# Mutating a minibinder against an Adineta steineri methyltransferase

The target was a class I SAM-dependent methyltransferase from Adineta steineri, possibly a single domain of it.

Target sequence: MSAEERNIIRLYLNTSHTMLEYGSGYSTLYFSQFVNAYYSIEHNEQWYKTIKSLIDQSPIISSIIKKYILIPINPGYKGWLGGFSEGNKIQFHDYIHAVHSLNIRKFDRVLIDGRARVDCAFEIYPYLDRNSIIFVHDYTKRTHYFNISKKYYKIILQTYEDRTLAAFKLR

Starting binder: MSAFDALWKKLDPLLKQFVAESDDDDDDDIEIIIEILEVSDDDDDNYITTRAEIRGPSGRKKSLIYKAMLQQ

Here is the predicted structure of the unmutated complex.
Amino acid sequence: MSAEERNIIRLYLNTSHTMLEYGSGYSTLYFSQFVNAYYSIEHNEQWYKTIKSLIDQSPIISSIIKKYILIPINPGYKGWLGGFSEGNKIQFHDYIHAVHSLNIRKFDRVLIDGRARVDCAFEIYPYLDRNSIIFVHDYTKRTHYFNISKKYYKIILQTYEDRTLAAFKLR
Amino acid sequence: MSAFDALWKKLDPLLKQFVAESDDDDDDDIEIIIEILEVSDDDDDNYITTRAEIRGPSGRKKSLIYKAMLQQ
């Protein structure tokens, strides 16, 4: 995620927001500082441990990140998922469905920057309202999912150089 | 209220009108493009200027430019 893309998302956050993240990173440490409550779901164990260590070094960030959970993918797939660019629902089933375990009724902001991005966007639908925004990083590199437009308006958040940041709003 | 919420409050009625003027089978192809034109952080002014454009599949479009004051 570029600095310009982070700046756009930051401008759209508010300290009253509850925010969900699929796919953690250094952005987890950055965005959490601008909201009231932050929830993050990660599938990669080594990356989870790295980011968790950084979270634990900050009492302020630790207090805002209410849950940070590791949901490993099912084994049996080697390497990156290039041959399954749309995401493998069997391998990512528990990851996609992890939102239901958070016990949160509504998210004001969602960042989808991990695997199975369209499936995650469908799965979180019950947890949104008219004020909610879903940010999807690297969206324009994905195959179209014709059913998503039935539930969401698709918004391109244009940057200077590209159109890889998308937002979705409930119809 | 975030800057997006302020923009969306202006955009939403235009979007609803745009959808109402479209054929029902064309509204799935509507695309919205939002571009931040300027962010000011002057001592006296703290604002964001944004362009929003609604695009339909036939080349029909509607746009606005909106300046929202940023909360500190």
């Amino acid at each position: 995620m570029s600095a310009e893309e982070r700046n756009i998302i930051r401008l759209y956050l508010n300290t009253s927001h509850t925010m969900l993240e699929y796919g953690s990173g250094y952005s987890t440490l950055y965005f959490s500082q601008f909201v009231n409550a932050y929830y993050s779901i990660e599938h990669n164990e080594q990356w989870y441990k790295t980011i968790k260590s950084l979270i634990d070094q900050s009492p302020i960030i630790s207090s805002i990140i209410k849950k940070y959970i590791l949901i490993p993918i099912n084994p049996g797939y080697k390497g990156w998922l290039g041959g399954f660019s749309e995401g493998n629902k069997i391998q990512f089933h528990d990851y996609i469905h992890a939102v239901h375990s958070l016990n949160i009724r509504k998210f004001d902001r969602v960042l989808i920057d991990g695997r199975a991005r369209v499936d995650c966007a469908f799965e979180i639908y019950p947890y949104l309202d008219r004020n909610s925004i879903i940010f999807v990083h690297d969206y324009t590199k994905r195959t179209h999912y014709f059913n998503i437009s039935k539930k969401y308006y698709k918004i391109i958040l244009q940057t200077y150089e590209d159109r890889t940041l998308a937002a979705f709003k409930l119809r | 209220m975030s800057a997006f919420d302020a923009l969306w409050k202006k955009l939403d009625p235009l979007l609803k009108q745009f959808v109402a003027e479209s054929d029902d089978d064309d509204d799935d192809d509507i695309e919205i493009i939002i571009e931040i034109l300027e962010v000011s952080d002057d001592d006296d002014d703290n604002y964001i200027t944004t362009r929003a454009e609604i695009r339909g599949p036939s080349g029909r479009k509607k746009s606005l430019i909106y300046k929202a004051m940023l909360q500190q």

Nothing was measured: all structures and effects on binding are a model's predictions.

## 1. K16D, D27P, D28E

The starting binder served as the first reference, the design to beat. Its K16 had no steady partner, D27 made a salt bridge and backbone hydrogen bond with target R171, and D28 paired with target K150. The mutant's predicted binding was judged worse. P27 only grazed R171, and E28 merely rested against K150, so lost charge pairing was a likely cost.

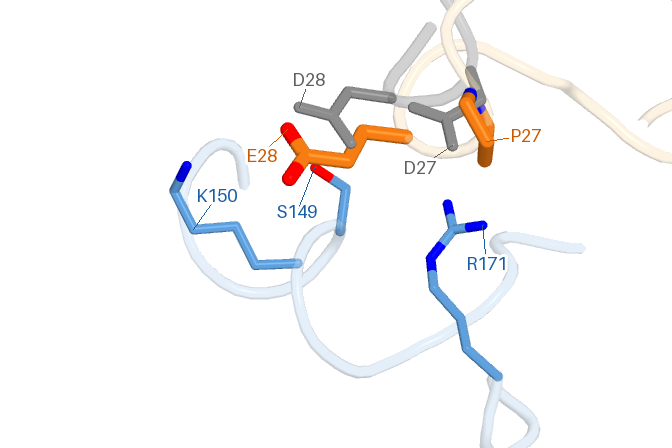
D27P and D28E near target S149, K150 and R171, with old side chains gray, new ones orange and target residues blue. Throughout, dashed lines are the polar contacts of just the one model drawn; the text follows the consensus of the predictions, so the two can differ.

## 2. A3S, D5Q, I32M

Binder A3 brushed target L11, and D5 formed a salt bridge with target R109. I32 lay against target Y153 and I155, its backbone hydrogen-bonded to K154 and I156. These mutations appeared to impair modelled binding severely, leaving no reliable placement. Glutamine lacks aspartate's charge and methionine is more flexible than isoleucine; either might have mattered.

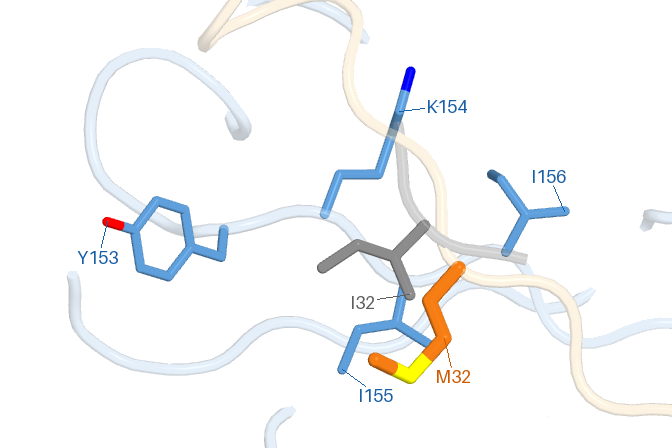
I32M beside target Y153, K154, I155 and I156.

## 3. F4Y, D28H, I33W

On the first helix, F4 nestled against target Y12, I133 and K169. D28 paired with target K150, and strand residue I33 touched target I156 and Q158. With the mutations, predicted binding dropped sharply. Y4 lost K169, W33 lost Q158, and H28 traded its salt bridge for a backbone hydrogen bond to target R171. The larger side chains may have fitted poorly.

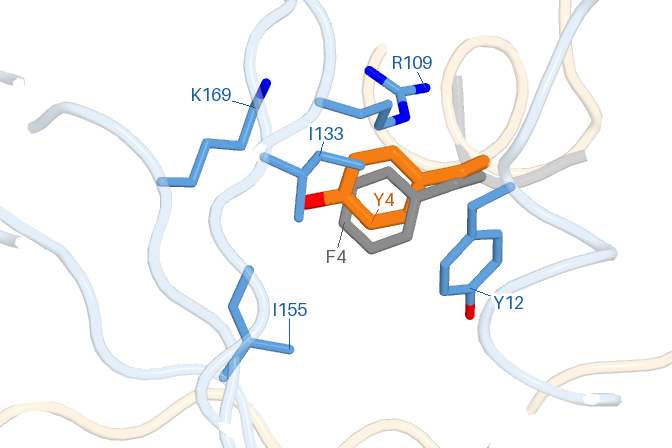
F4Y among target Y12, R109, I133, I155 and K169.

## 4. V19A, I33R, I34L

V19 skimmed target Y153, and I33 touched I156 and Q158. I34 packed against target I155 and L157, pairing its backbone with I156 and Q158. Against the reference, computed binding was worse. L34 preserved those contacts, but A19 had no steady partner and R33 kept only I156. Binder I32 also lost its backbone bond to target K154, suggesting looser strand pairing.

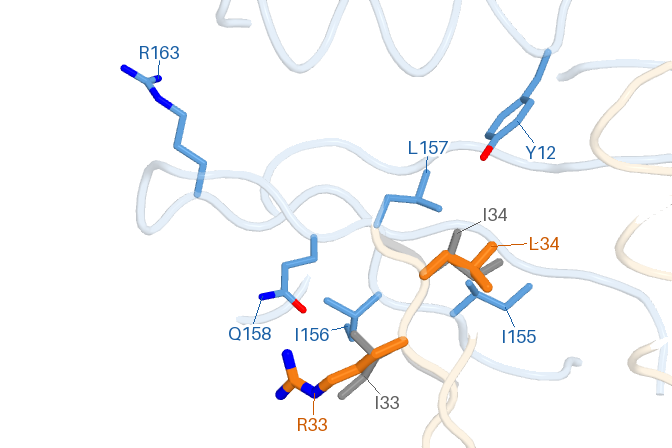
I33R and I34L near target I155, I156, L157 and Q158.

## 5. D5Y, L15P, E35L

D5 paired with target R109, L15 leaned on target Y153, and E35 grazed target Q158. The changes seemed to damage predicted binding badly, and no convincing complex emerged. Tyrosine removed a negative charge, while proline, lacking a backbone NH, probably disrupted the first helix.

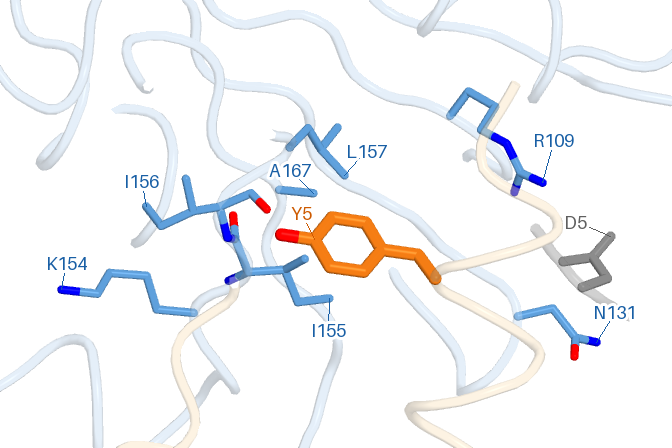
D5Y overlaid on the reference pose, near target R109 and N131.

## 6. F4L, D5N, E31L

F4 contacted target Y12, I133 and K169, D5 bridged to R109, and E31 rested on target I156. Binding fell steeply, per the model, which could not place the mutant reliably. Asparagine resembles aspartate without the charge, again hinting at the salt bridge, although losing the F4 ring could also explain it.

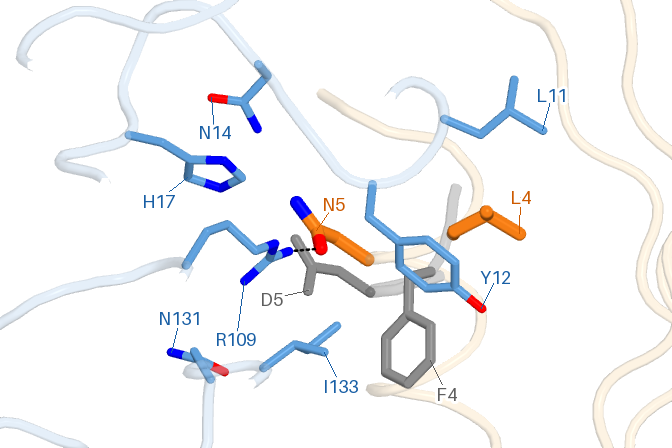
F4L and D5N near target Y12, R109 and I133.

## 7. W8F, V19L, S22N

Helix residue W8 lay against target I155 and K169, V19 brushed Y153, and S22 had no lasting contact. The mutant was predicted to bind less well than the reference. Yet F8 kept both partners and added target Y153, L19 grazed Y153 and R171, and N22 stayed free. The contacts did not explain the decline.

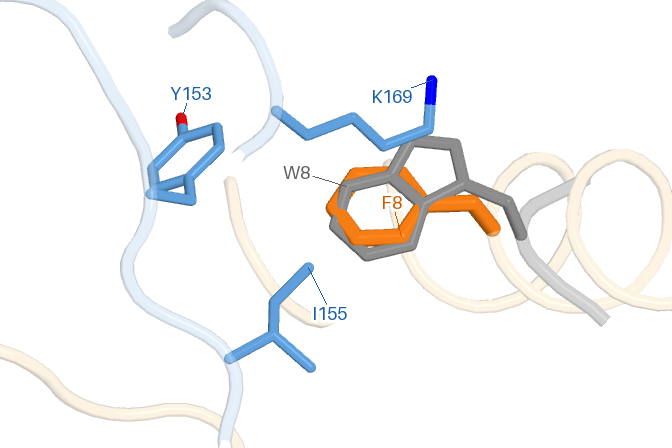
W8F against target Y153, I155 and K169.

## 8. S2P, E31P, R55Q

S2 touched target Y12 and hydrogen-bonded to R109, E31 rested on target I156, and R55 sat near the similarly charged target R163. The mutations appeared to weaken predicted binding greatly, and the placement became uncertain. Proline lacks serine's hydroxyl and suits strands poorly, which may have outweighed any relief from repulsion.

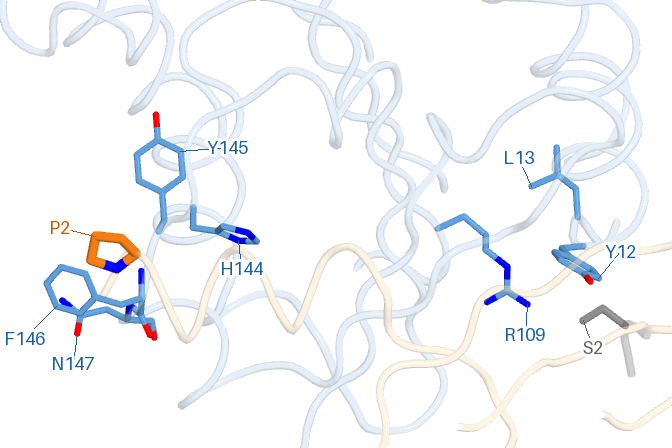
S2P overlaid on the reference pose, near target Y12 and R109.

## 9. D12E, D27F, D41E

Binder D12 and D41 had no steady partners, while D27 bonded with target R171. With these mutations, modelled binding rose, and the mutant became the reference. E12 formed a salt bridge with target R130 and E41 with target R10, plausibly because glutamate reaches farther than aspartate. F27 spread over target S149, Y153 and R171, and binder V39 gained target L11. Together these apparently outweighed losses that included the D27 and D28 salt bridges.

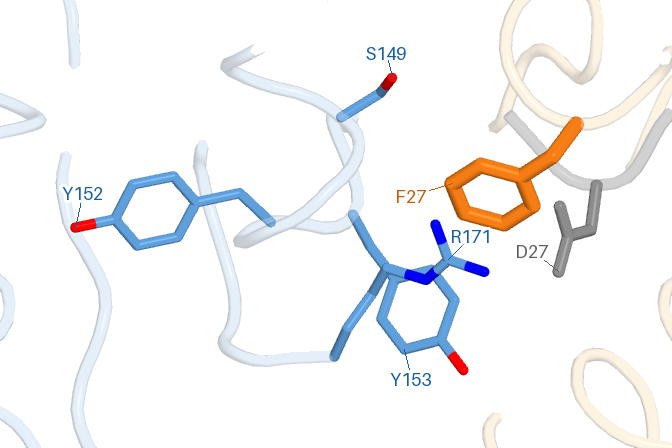
D27F beside target S149, Y152, Y153 and R171.

## 10. W8V, L15I, R55Q

W8 now covered target Y153, I155 and K169, L15 touched Y153, and R55 remained near target R163. Compared with the new reference, predicted binding was far worse. I15 kept Y153 and Q55 shed the like-charge contact, but V8 reached only K169. Binder S2 and D5 lost their bonds to target R109, with D5 switching to K169. The helix may have shifted to fill the space tryptophan left.

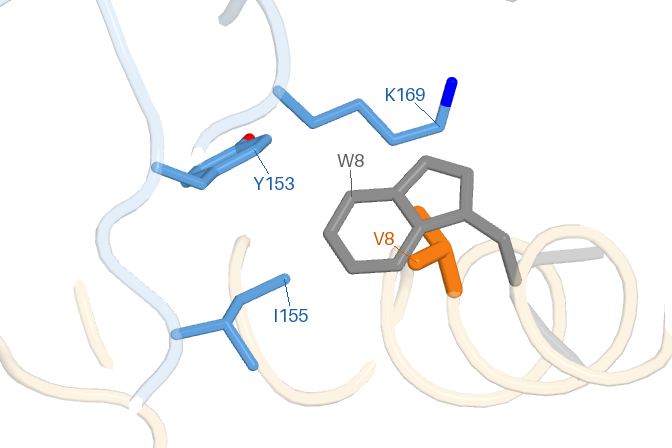
W8V near target Y153, I155 and K169.

## 11. E31F, I32V, I33N

In this reference, E31 paired with target K141 and I33 touched Q158. I32 packed against target Y153 and I155, its backbone bonded to I156. The mutations appeared to improve predicted binding, and all were carried into a new reference. F31 lay on target K154 and I156, V32 kept I155 and restored the backbone bond to K154, and N33 hydrogen-bonded to Q158. Binder D28 also bonded to K154, and I48 reached target Y12. The strands probably paired more snugly, though no single mutation could be credited.

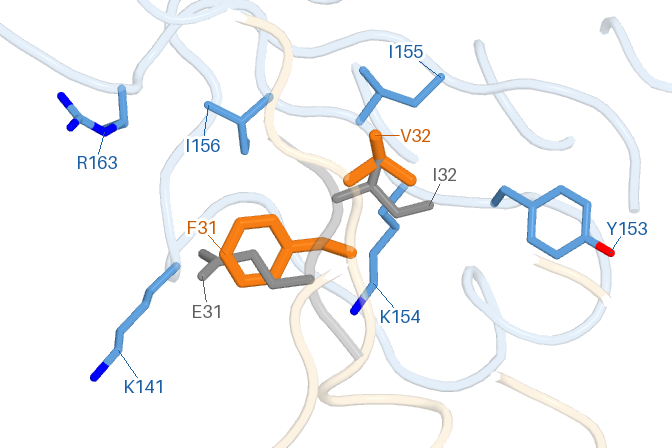
E31F and I32V along target Y153, K154, I155 and I156.

## 12. L15M, K16Y, N33Y

L15 touched target Y153, K16 sat near the positive target R130, and N33 hydrogen-bonded to Q158. The mutant's computed binding declined. M15 retained Y153 and Y16 grazed it, while Y33 moved onto target I156. Binder N33's bond was gone, and I34 and E35 also lost Q158, suggesting that this end of the strand pairing had loosened.

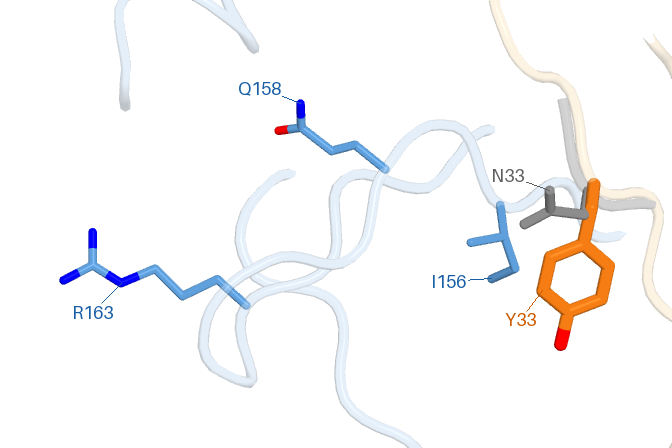
N33Y near target I156, Q158 and R163.

## 13. D5F, K16I, V32I

D5 bridged to target R109, K16 neighbored R130, and V32 touched target I155 while pairing with K154 and I156. Predicted binding was judged much worse, with no dependable pose. Isoleucine had been tolerated at position 32 earlier, making the loss of D5 the likelier cause.

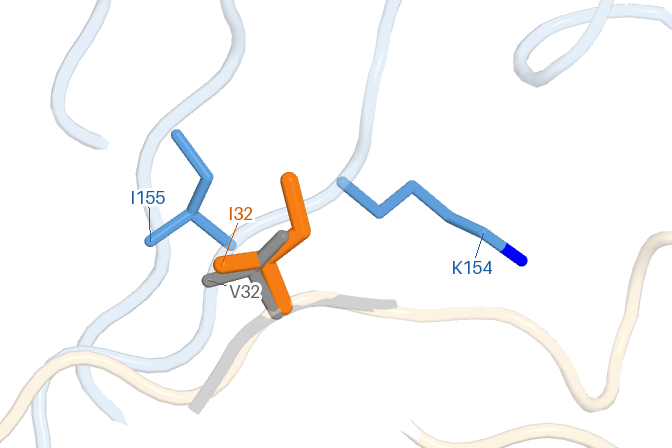
V32I overlaid on the reference pose, beside target K154 and I155.

## 14. D5L, L15M, E41Q

D5 and E41 formed salt bridges with target R109 and R10 respectively, and L15 touched Y153. The changes seemed to harm modelled binding severely, and no clear arrangement emerged. M15 had allowed a placement in mutant 12, so removing the acids was the more probable explanation.

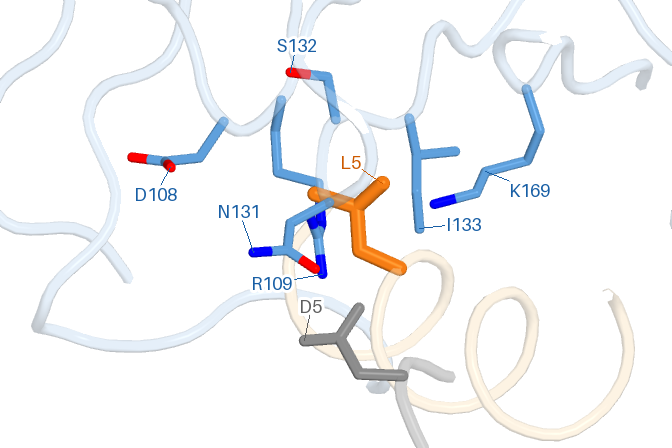
D5L overlaid on the reference pose, near target R109, I133 and K169.

## 15. K16R, D28E, E35N

K16 lay near target R130, D28 hydrogen-bonded to target S149 and, through the backbone, K154, and E35 rested on Q158. Binding dropped, according to the model. R16 kept the charge conflict, E28 exchanged its bonds for contact with target F146, and N35 let go of the target. Binder N33 and I34 lost their bonds to Q158, so both ends of the paired strand probably loosened.

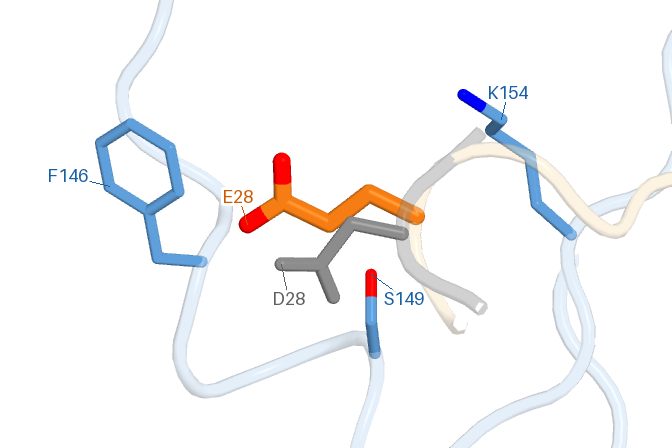
D28E near target F146, S149 and K154.

## 16. D29T, V32D, I34Y

D29 brushed target K154, while V32 and I34 paired with the target strand and covered I155 and L157 between them. Computed binding was far poorer than the reference's, and the pose was unresolved. A charge and a bulky ring probably both sat badly against these aliphatic side chains.

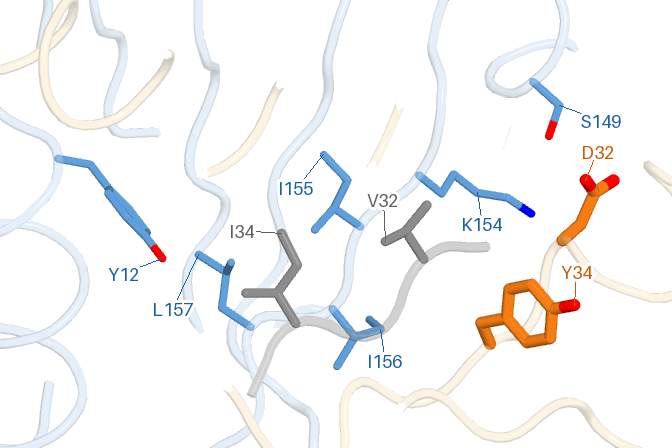
V32D and I34Y overlaid on the reference pose, along target K154, I155, I156 and L157.

## 17. W8E, V19W, D28T

W8 covered target Y153, I155 and K169, V19 skimmed Y153 and R171, and D28 bonded to S149 and K154. The mutations appeared to cut predicted binding drastically, leaving no trustworthy complex. Replacing a broad ring with a charge on a largely nonpolar patch was a plausible cause.

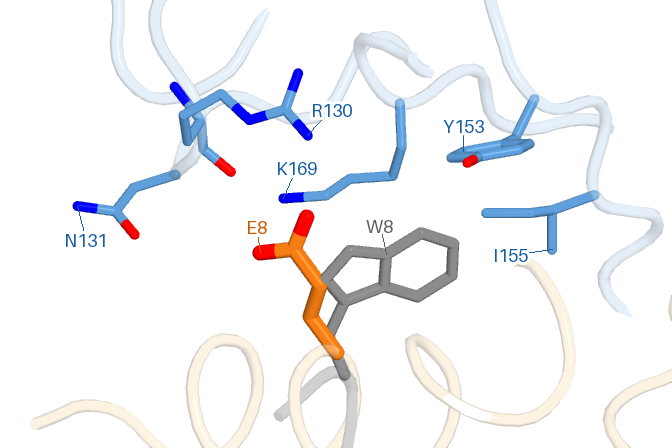
W8E overlaid on the reference pose, near target Y153, I155 and K169.

## 18. K16E, F27L, L70I

K16 neighbored target R130, F27 covered target S149, Y153 and R171, and L70 touched target L11. Predicted binding held about steady, and the reference was kept. E16 only grazed R130 and Y153, L27 made fainter contacts, and I70 nearly lost L11, which binder I48 picked up in place of Y12. Relief of charge repulsion may have offset the thinner packing.

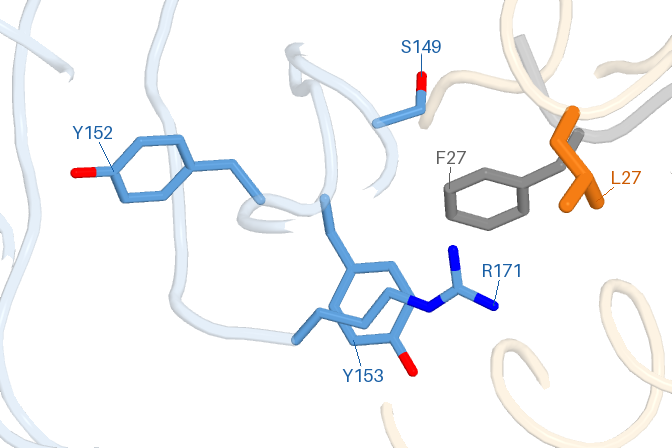
F27L beside target S149, Y152, Y153 and R171.

## What the predictions favor

The best design was mutant 11, carrying D12E, D27F, E31F, I32V, I33N and D41E. It had a confidently modelled interface and was predicted to bind far better than the start.

Final binder: MSAFDALWKKLEPLLKQFVAESDDDDFDDIFVNIEILEVSEDDDDNYITTRAEIRGPSGRKKSLIYKAMLQQ

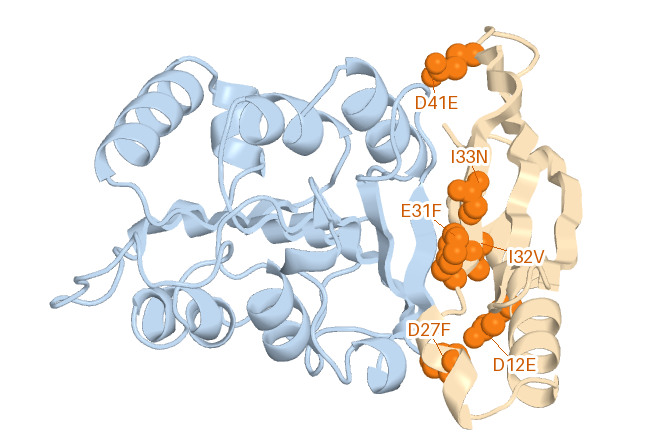
The final complex, with the target pale blue, the binder pale orange and side chains that differ from the start as orange spheres.

The predictions favor a binder strand paired with target K154, I156 and Q158. It does best with branched nonpolar residues at binder positions 32 and 34 over target I155 and L157, flanked by phenylalanine at 31 and asparagine at 33. On the first helix, they favor F4 against target Y12, I133 and K169, W8 across Y153, I155 and K169, and L15 on Y153. Position 27 accepted phenylalanine or leucine near target Y153 and R171.

Around this core, they favor acids facing the target's arginines: D5 for R109, E12 for R130 and E41 for R10. Every mutant lacking D5 lost a reliable pose, and every one replacing D28 fared worse. Mutations always came in groups, so these individual roles remain inferences. The predictions argue against removing those acids, shrinking W8, putting proline in the contacting helices or strand, and placing charge or large rings at positions 32 and 34.